The target is a bacterial putative 4-hydroxy-4-methyl-2-oxoglutarate aldolase.

Target sequence: MEERAMIVINERIEPDVPAELLDRLREIPPATIGHVLHFGFMDPALRPTGRRGFIVCGPAFTVRAMAIDSSVVHKAIDMARPGDVLVIDRNGDEKHACWGEMTSLAAHVKGLAATVVDGPLTDIVEIEDLGYLVFSRGVSPITTRGLAQTGEINTIVQCGGVSVSPGDIILADDNGVLVIKPEQIAMLVEHCEPLARAEPEKRRRLRAGEPLVEISGANRKIAATLAAQRGH

Starting minibinder: MDPEEGLRQFREIVEREDASEEEYEKAYFFAFEQIVKAIKKYNEEHPDDPIEPSDDDNLDELNDIMQEGQEKRERRARR

All structures and outcomes here are computed rather than measured, with each mutation's effect inferred from how favorable the predicted interface looks.

## Variant 1

The mutations p.Ile39Leu/p.Pro53Trp/p.Ser54Phe affect the binder's second helix and the loop after it. Ile39 rests on target His191 and Ser54 on target Leu195, while Pro53 touches both and hydrogen-bonds to His191 through its backbone.

The result is a predicted loss. Trp53 spreads across target His35, Val36, His191 and Leu195, and the Phe54 backbone bonds to target Lys221, but Leu39 finds no lasting partner. The wider reach of tryptophan may not repay the packing given up nearby.

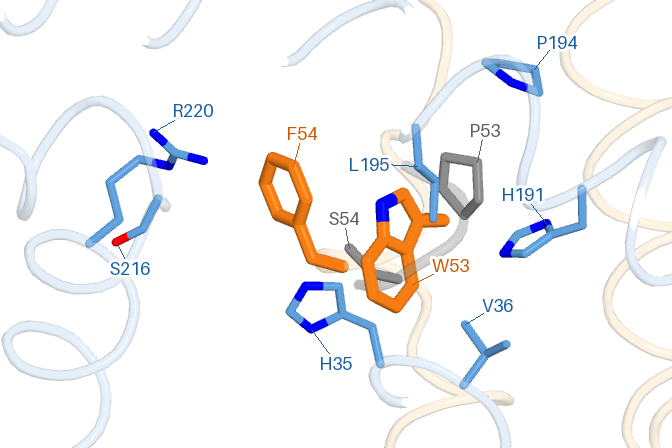
Close-up of p.Pro53Trp/p.Ser54Phe near target His35, Val36, His191 and Leu195, with old side chains gray, new ones orange and target residues blue. In every panel, a dashed line is a polar contact in that particular model; some don't hold up in repeat predictions, and the text doesn't count them.

## Variant 2

Next is p.Tyr24Phe/p.Leu59Phe/p.Asn63Tyr. Binder Tyr24 only grazes target Phe39. In the third helix, Leu59 lies against target Val36, and Asn63 bonds to that valine's backbone while touching target His38.

A predicted loss follows, and the binder shifts. Phe24 settles on target Phe39, Phe59 moves to target His191, and Tyr63 meets target Val36 without the hydrogen bond. Two new rings may be too bulky for this face of the third helix.

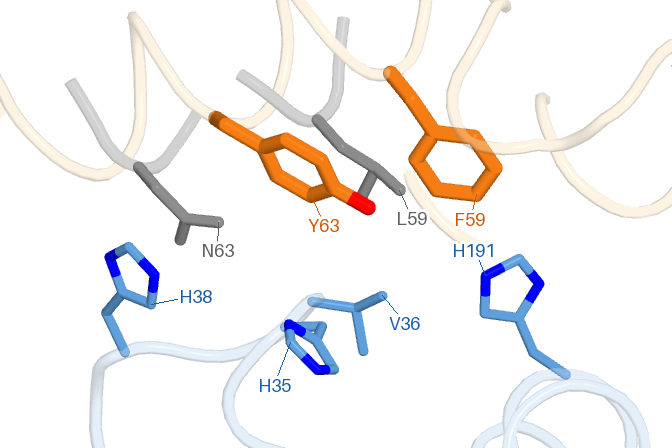
The p.Asn63Tyr/p.Leu59Phe mutations beside target His35, Val36, His38 and His191.

## Variant 3

In p.Tyr24Asp/p.Glu25Asp/p.Tyr28Phe, all three original residues lie by target Phe39. Glu25 also touches target Lys181, while Tyr28 covers target Leu37 and hydrogen-bonds to the backbone of target His38.

The predicted loss is large. Neither aspartate holds a contact, and Phe28 keeps the ring packing but has no hydroxyl for the bond. Short, charged side chains are probably poor neighbors for the target's phenylalanine, and the missing hydroxyl may add to the cost.

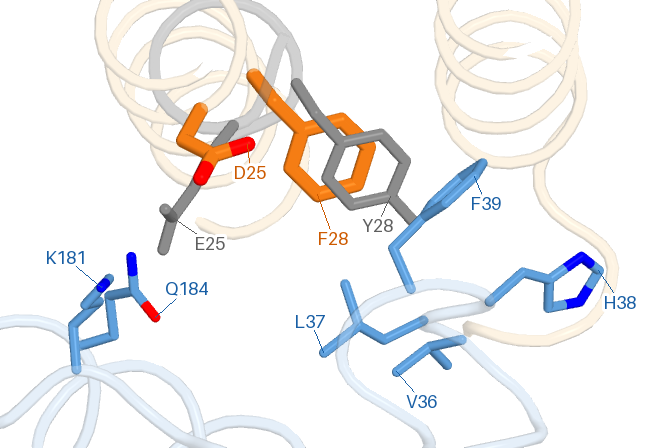
View of p.Tyr28Phe/p.Glu25Asp with target Leu37, His38, Phe39 and Lys181.

## Variant 4

The combination p.Tyr24Lys/p.Tyr28Phe/p.Asn63Tyr replaces the peripheral Tyr24 and two binder residues that bond to the target backbone, Tyr28 at His38 and Asn63 at Val36.

This comes out as a predicted loss. In a shifted pose, Tyr63 still bonds to target Val36 and Phe28 still covers target Leu37 and Phe39, while Lys24 has no stable contact. Removing the Tyr28 hydroxyl is again a plausible cause, though it is not tested alone.

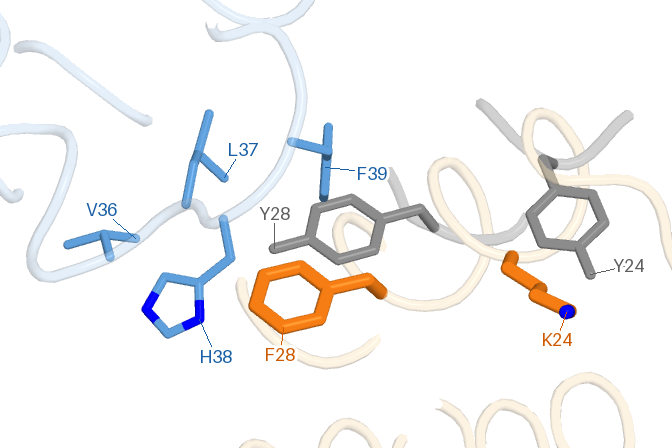
The p.Tyr28Phe/p.Tyr24Lys mutations along target Val36 to Phe39.

## Variant 5

With p.Tyr24Phe/p.Phe29Trp/p.Asn63Tyr, two mutations from variant 2 join a larger ring at binder position 29. The original Phe29 sits among target Leu37, Phe39 and Gln184.

Together they bring a large predicted loss. Trp29 keeps those neighbors and adds target Leu188, and Phe24 meets target Phe39, but Tyr63 only brushes target His35 and His38. Target His191 loses its Ile39 contact and its bond to Pro53, suggesting that the added bulk unsettles the other end of the interface.

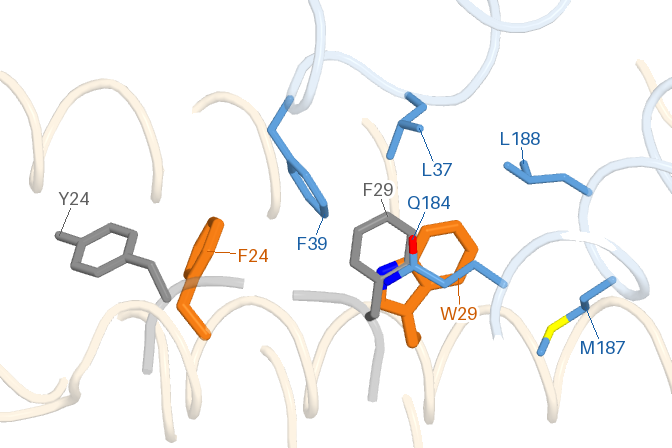
Close-up of p.Phe29Trp/p.Tyr24Phe among target Leu37, Phe39, Gln184 and Leu188.

## Variant 6

Here the mutations are p.Phe32Tyr/p.Lys40Ala/p.Pro53Ala. Binder Phe32 occupies a hydrophobic patch of target Val36, Leu37, Met187 and Leu188. Lys40 forms a salt bridge with target Glu190, and Pro53 lies on target His191 and Leu195.

The variant suffers a large predicted loss, and its placement is too uncertain to read contacts from. Burying a hydroxyl among nonpolar residues could be costly, as could deleting the salt bridge or the proline.

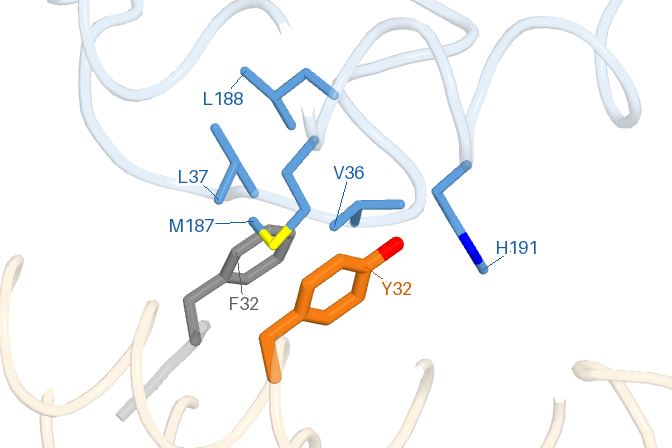
The p.Phe32Tyr mutation amid target Val36, Leu37, Met187, Leu188 and His191.

## Variant 7

Two methionines enter with p.Phe29Met/p.Leu59Met. They replace the binder ring that contacts target Leu37, Phe39 and Gln184, and the leucine on target Val36.

The pair gives a predicted loss. Met29 reaches the same three residues, whereas Met59 makes no consistent contact. Having the same neighbors need not mean fitting equally well: a flexible chain may fill this space less effectively than a flat, rigid ring.

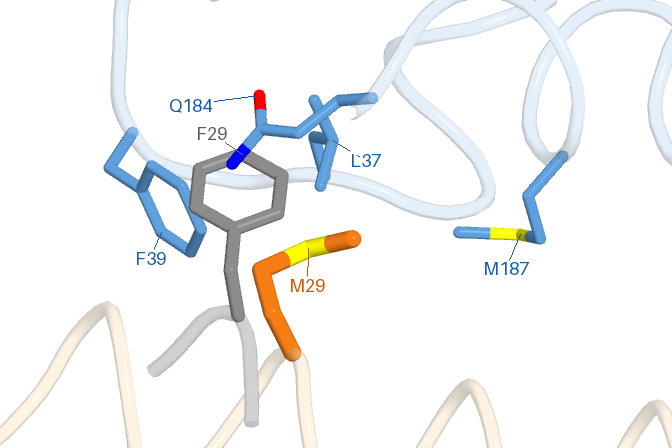
View of p.Phe29Met with target Leu37, Phe39, Gln184 and Met187.

## Variant 8

The set p.Tyr28Phe/p.Phe29Met/p.Pro53Ala alters both binder rings lying over target Leu37 and Phe39, plus the proline at target His191 and Leu195.

The prediction is a loss, with the binder repositioned. Phe28 retains its packing without the hydrogen bond, Met29 touches target Phe39 and Gln184 but misses Leu37, and Ala53 scarcely reaches target His191. Each mutation removes something, so the cost may be shared.

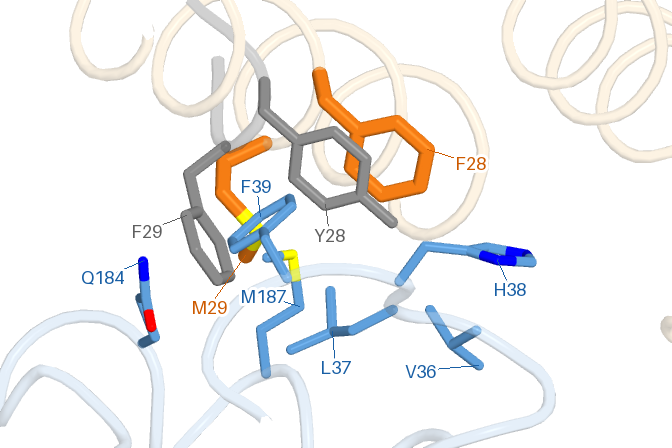
The p.Tyr28Phe/p.Phe29Met mutations near target Leu37, His38, Phe39 and Gln184.

## Variant 9

In p.Phe29Met/p.Lys40Arg, the ring by target Leu37, Phe39 and Gln184 is replaced along with the lysine that pairs with target Glu190.

Once more a loss is predicted. Arg40 preserves the salt bridge, and Met29 keeps all three neighbors, so these contacts do not explain it. Methionine at position 29 is common to this variant and the previous two, making it the likelier culprit.

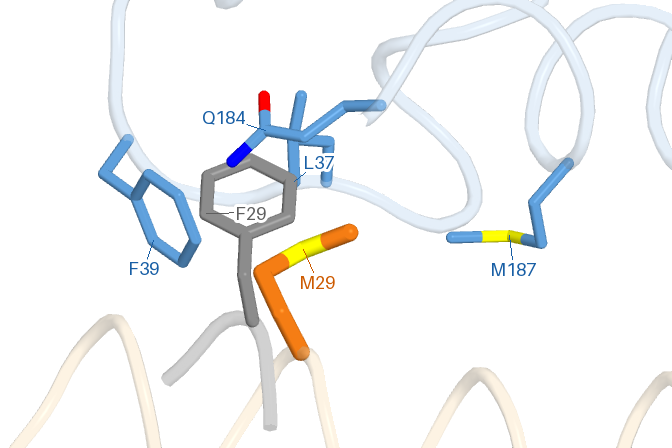
Close-up of p.Phe29Met against target Leu37, Phe39, Gln184 and Met187.

## Variant 10

The pair p.Glu25Asn/p.Phe32Leu shrinks two binder side chains. Glu25 lies along target Phe39 and Lys181, while Phe32 spans target Val36, Leu37, Met187 and Leu188.

A large predicted loss results. Leu32 retains only target Met187, Asn25 hardly reaches target Phe39, and the binder loop loses contacts with target His191 and Leu195. Leucine is hydrophobic but seems too small to bridge the two target segments, although Asn25 may contribute too.

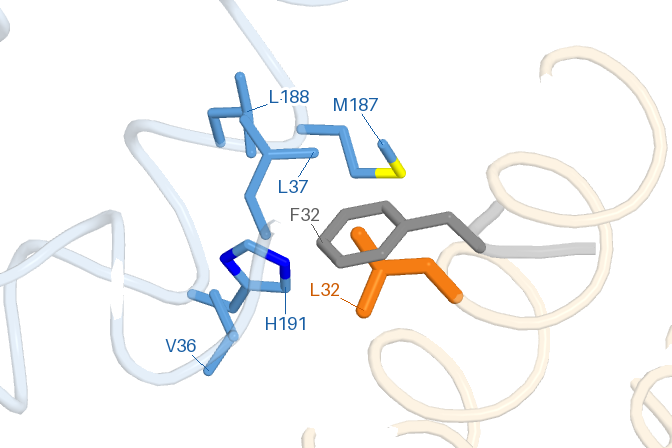
The p.Phe32Leu mutation with target Val36, Leu37, Met187 and Leu188.

## Variant 11

Three nonpolar side chains arrive with p.Glu33Ile/p.Asn63Phe/p.Met66Ile. Beforehand, Glu33 leans on target Met187, Asn63 bonds to the backbone of target Val36, and Met66 covers target His38 and Phe39.

The outcome is a predicted loss. Ile33 only skims target Met187, Phe63 does the same at target His35 and Val36, and Ile66 keeps just target His38. Binder Tyr24 gains a bond to that histidine, but the branched isoleucines appear to lack the reach of the chains they replace.

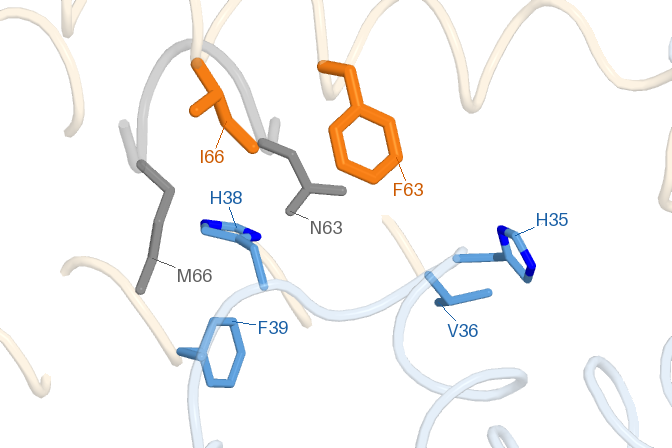
View of p.Asn63Phe/p.Met66Ile beside target His35, Val36, His38 and Phe39.

## Variant 12

This variant carries p.Phe29Ile/p.Val36Ile/p.Pro53Tyr. Phe29 contacts target Leu37, Phe39 and Gln184, the binder's own Val36 touches target Met187 and His191, and Pro53 rests on target His191 and Leu195.

It registers a predicted loss, and the pose moves. On the target, Ile29 trades Leu37 for Met187, Ile36 keeps only His191, and Tyr53 ends up on Pro194. The new shapes probably fit less well despite remaining largely hydrophobic.

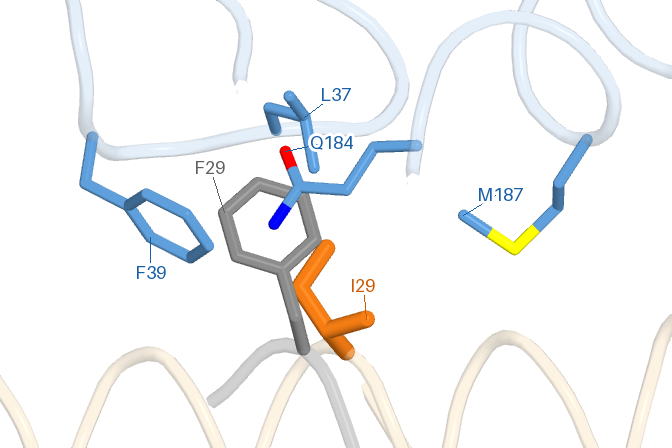
The p.Phe29Ile mutation among target Leu37, Phe39, Gln184 and Met187.

## Variant 13

The mutations p.Lys40Arg/p.Leu59Met/p.Asn63Leu change the binder's partner for target Glu190 and two residues at target Val36, where Leu59 packs and Asn63 bonds to the backbone.

This is a predicted gain, and with all three mutations it becomes the best design so far. Arg40 keeps the salt bridge, Met59 lies on target His191, and Leu63 takes over the packing on target Val36.

Arg40 and Met59 each appeared in a losing variant alongside Met29, so their contributions cannot be separated from that of Leu63. Plausibly, leucine suits the valine's small nonpolar surface while methionine reaches the histidine. Binder Tyr28 also moves its bond to the backbone of target Val36, but that happens in several losing variants too.

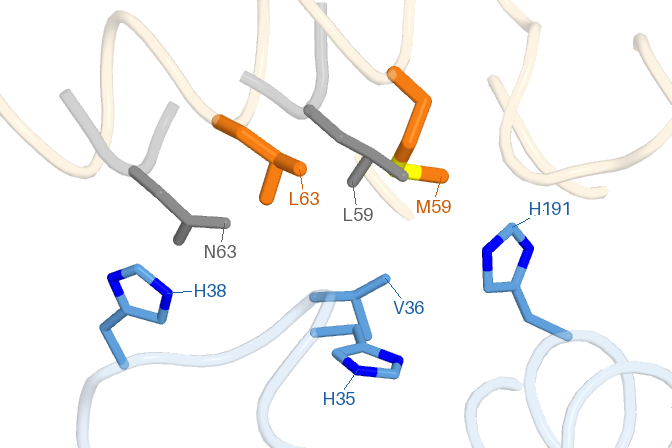
Close-up of p.Asn63Leu/p.Leu59Met with target His35, Val36, His38 and His191.

## Variant 14

On this new background, p.Tyr28Met/p.Phe29Lys removes two adjacent binder rings. Both cover target Leu37 and Phe39, with Tyr28 bonding to target Val36 and Phe29 extending to target Gln184, Met187 and Leu188.

The predicted loss is large, and no reliable binding pose emerges. The likely reason is that aromatic packing and a hydrogen bond vanish just as a charge enters a mostly nonpolar site.

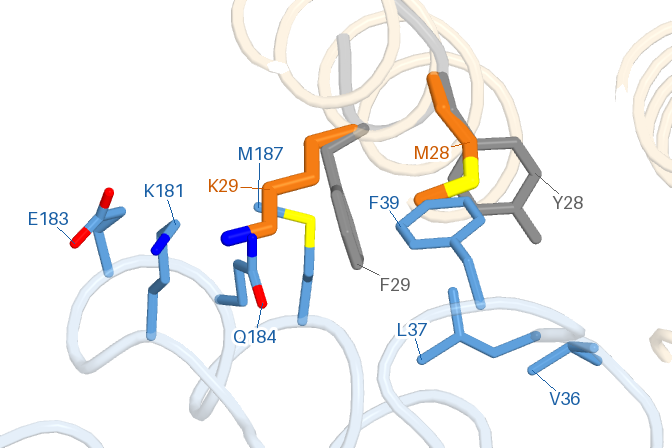
The p.Phe29Lys/p.Tyr28Met mutations laid onto the earlier design's pose, near target Val36, Leu37, Phe39, Gln184 and Met187.

## Variant 15

With p.Phe29Arg/p.Glu44Lys, the second helix becomes more positive. Phe29 is nestled between the target's Leu37 and Phe39 loop and its Met187 helix, whereas Glu44 has no regular target partner.

Another large predicted loss leaves the binder without a dependable placement. Since Tyr28 is intact and position 44 lies outside the contacts, arginine in the hydrophobic site is the main suspect, though the charge reversal could matter.

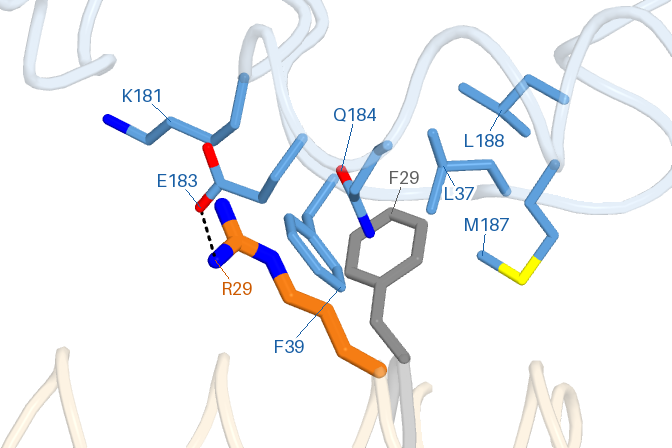
View of p.Phe29Arg with target Leu37, Phe39, Gln184, Met187 and Leu188.

## Variant 16

The pair p.Glu25Leu/p.Gln70Gly changes two polar binder residues that touch target Phe39, one from the second helix and one from the third.

This produces a large predicted loss, with no trustworthy pose to inspect. Glycine removes a contacting side chain and tends to destabilize helices, which may loosen the third helix. Leucine at position 25 could also be responsible.

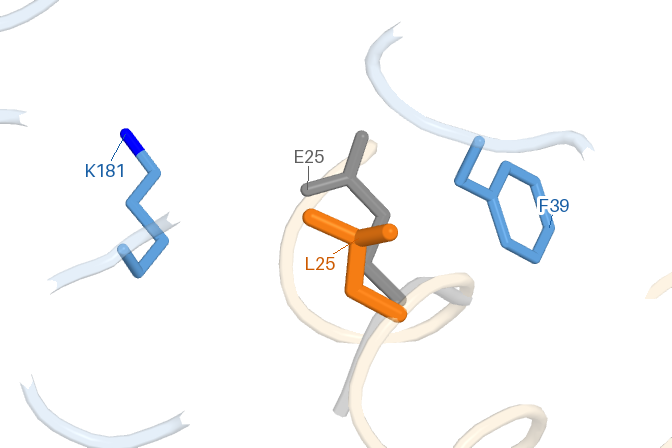
The p.Glu25Leu mutation beside target Phe39 and Lys181.

## Variant 17

In p.Ser54Glu/p.Asp55Arg/p.Leu63Tyr, the two loop residues have no persistent target contact in the best design so far, while Leu63 sits on target Val36.

A loss is predicted. Glu54 forms a salt bridge with target Lys202, but Arg55 approaches the like-charged target Arg220. Tyr63 leaves the valine for target His35 and His38, bonding to the latter, and binder Gln70 loses target Phe39. Repulsion and lost packing may outweigh the new polar interactions.

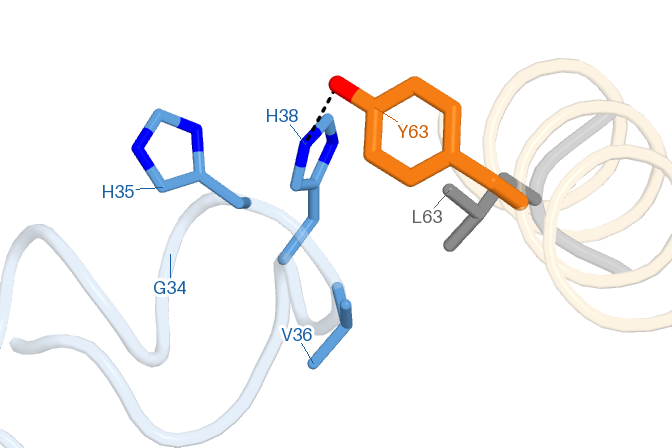
Close-up of p.Leu63Tyr near target Gly34, His35, Val36 and His38.

## Variant 18

The mutations p.Glu21Gln/p.Lys37Leu remove two charges from the binder's second helix. Neither original residue is in steady contact with the target.

The result is a predicted gain, and both mutations are kept. Binder Leu37 now lies against target Met187, while Gln21 just grazes target Phe39. Binder Val36 also regains Met187 as Phe29 lets go of it, and Gln70 bonds to the backbone of target His38. Better hydrophobic cover around the methionine is a reasonable explanation, though neither mutation is tested alone.

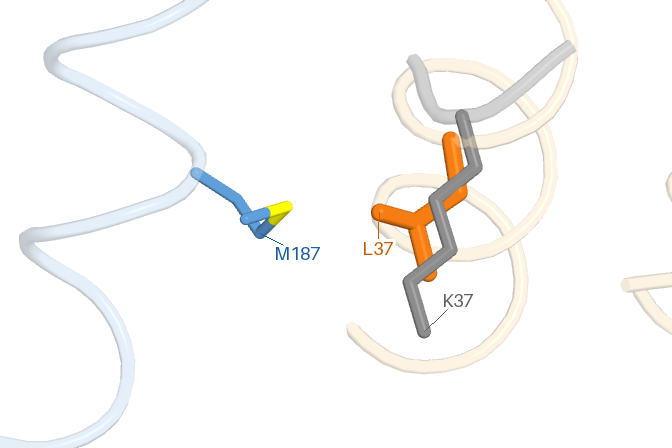
The p.Lys37Leu mutation next to target Met187.

## The resulting design

Variant 18 is the best overall, carrying p.Glu21Gln/p.Lys37Leu/p.Lys40Arg/p.Leu59Met/p.Asn63Leu. It shows a large predicted gain over the start, with a confidently modelled interface.

Final sequence: MDPEEGLRQFREIVEREDASQEEYEKAYFFAFEQIVLAIRKYNEEHPDDPIEPSDDDNMDELLDIMQEGQEKRERRARR

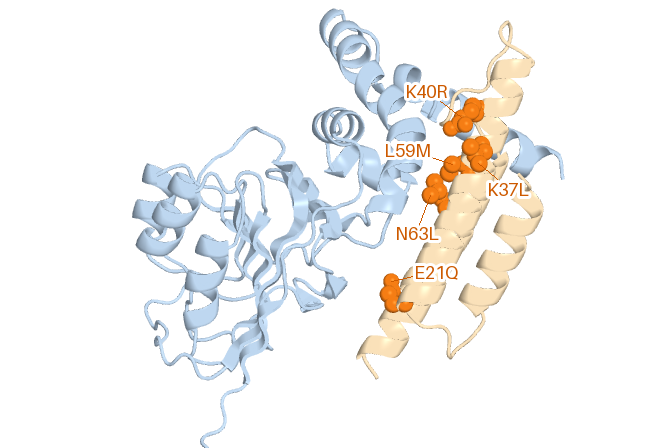
The whole final complex, with the target pale blue, the binder pale orange and side chains that differ from the start as orange spheres.

## What this target wants

The predictions favor an aromatic core on the binder's second helix, bridging the target's Val36 to Phe39 stretch and its Gln184 to His191 helix. Binder Tyr28 supplies a ring and a hydrogen bond to the target backbone, while Phe29 and Phe32 each touch both segments. Every variant that alters one of these gives a predicted loss, although always in company with other mutations.

Around that core, the favored side chains are nonpolar and of moderate size: binder Val36 and Leu37 at target Met187, Met59 at target His191, and Leu63 at target Val36. At the edges, the best design pairs a positive residue at position 40 with target Glu190, and surrounds target His38 and Phe39 with Tyr24, Glu25, Met66, Gln67 and Gln70.

The predictions argue most strongly against variants with a positive charge at binder position 29, a smaller or hydroxylated residue at 32, a replacement for Glu25, or glycine at 70. They also disfavor those that drop the Tyr28 hydroxyl or put an aromatic ring at 53 or 63, even when the larger side chain reaches new target residues.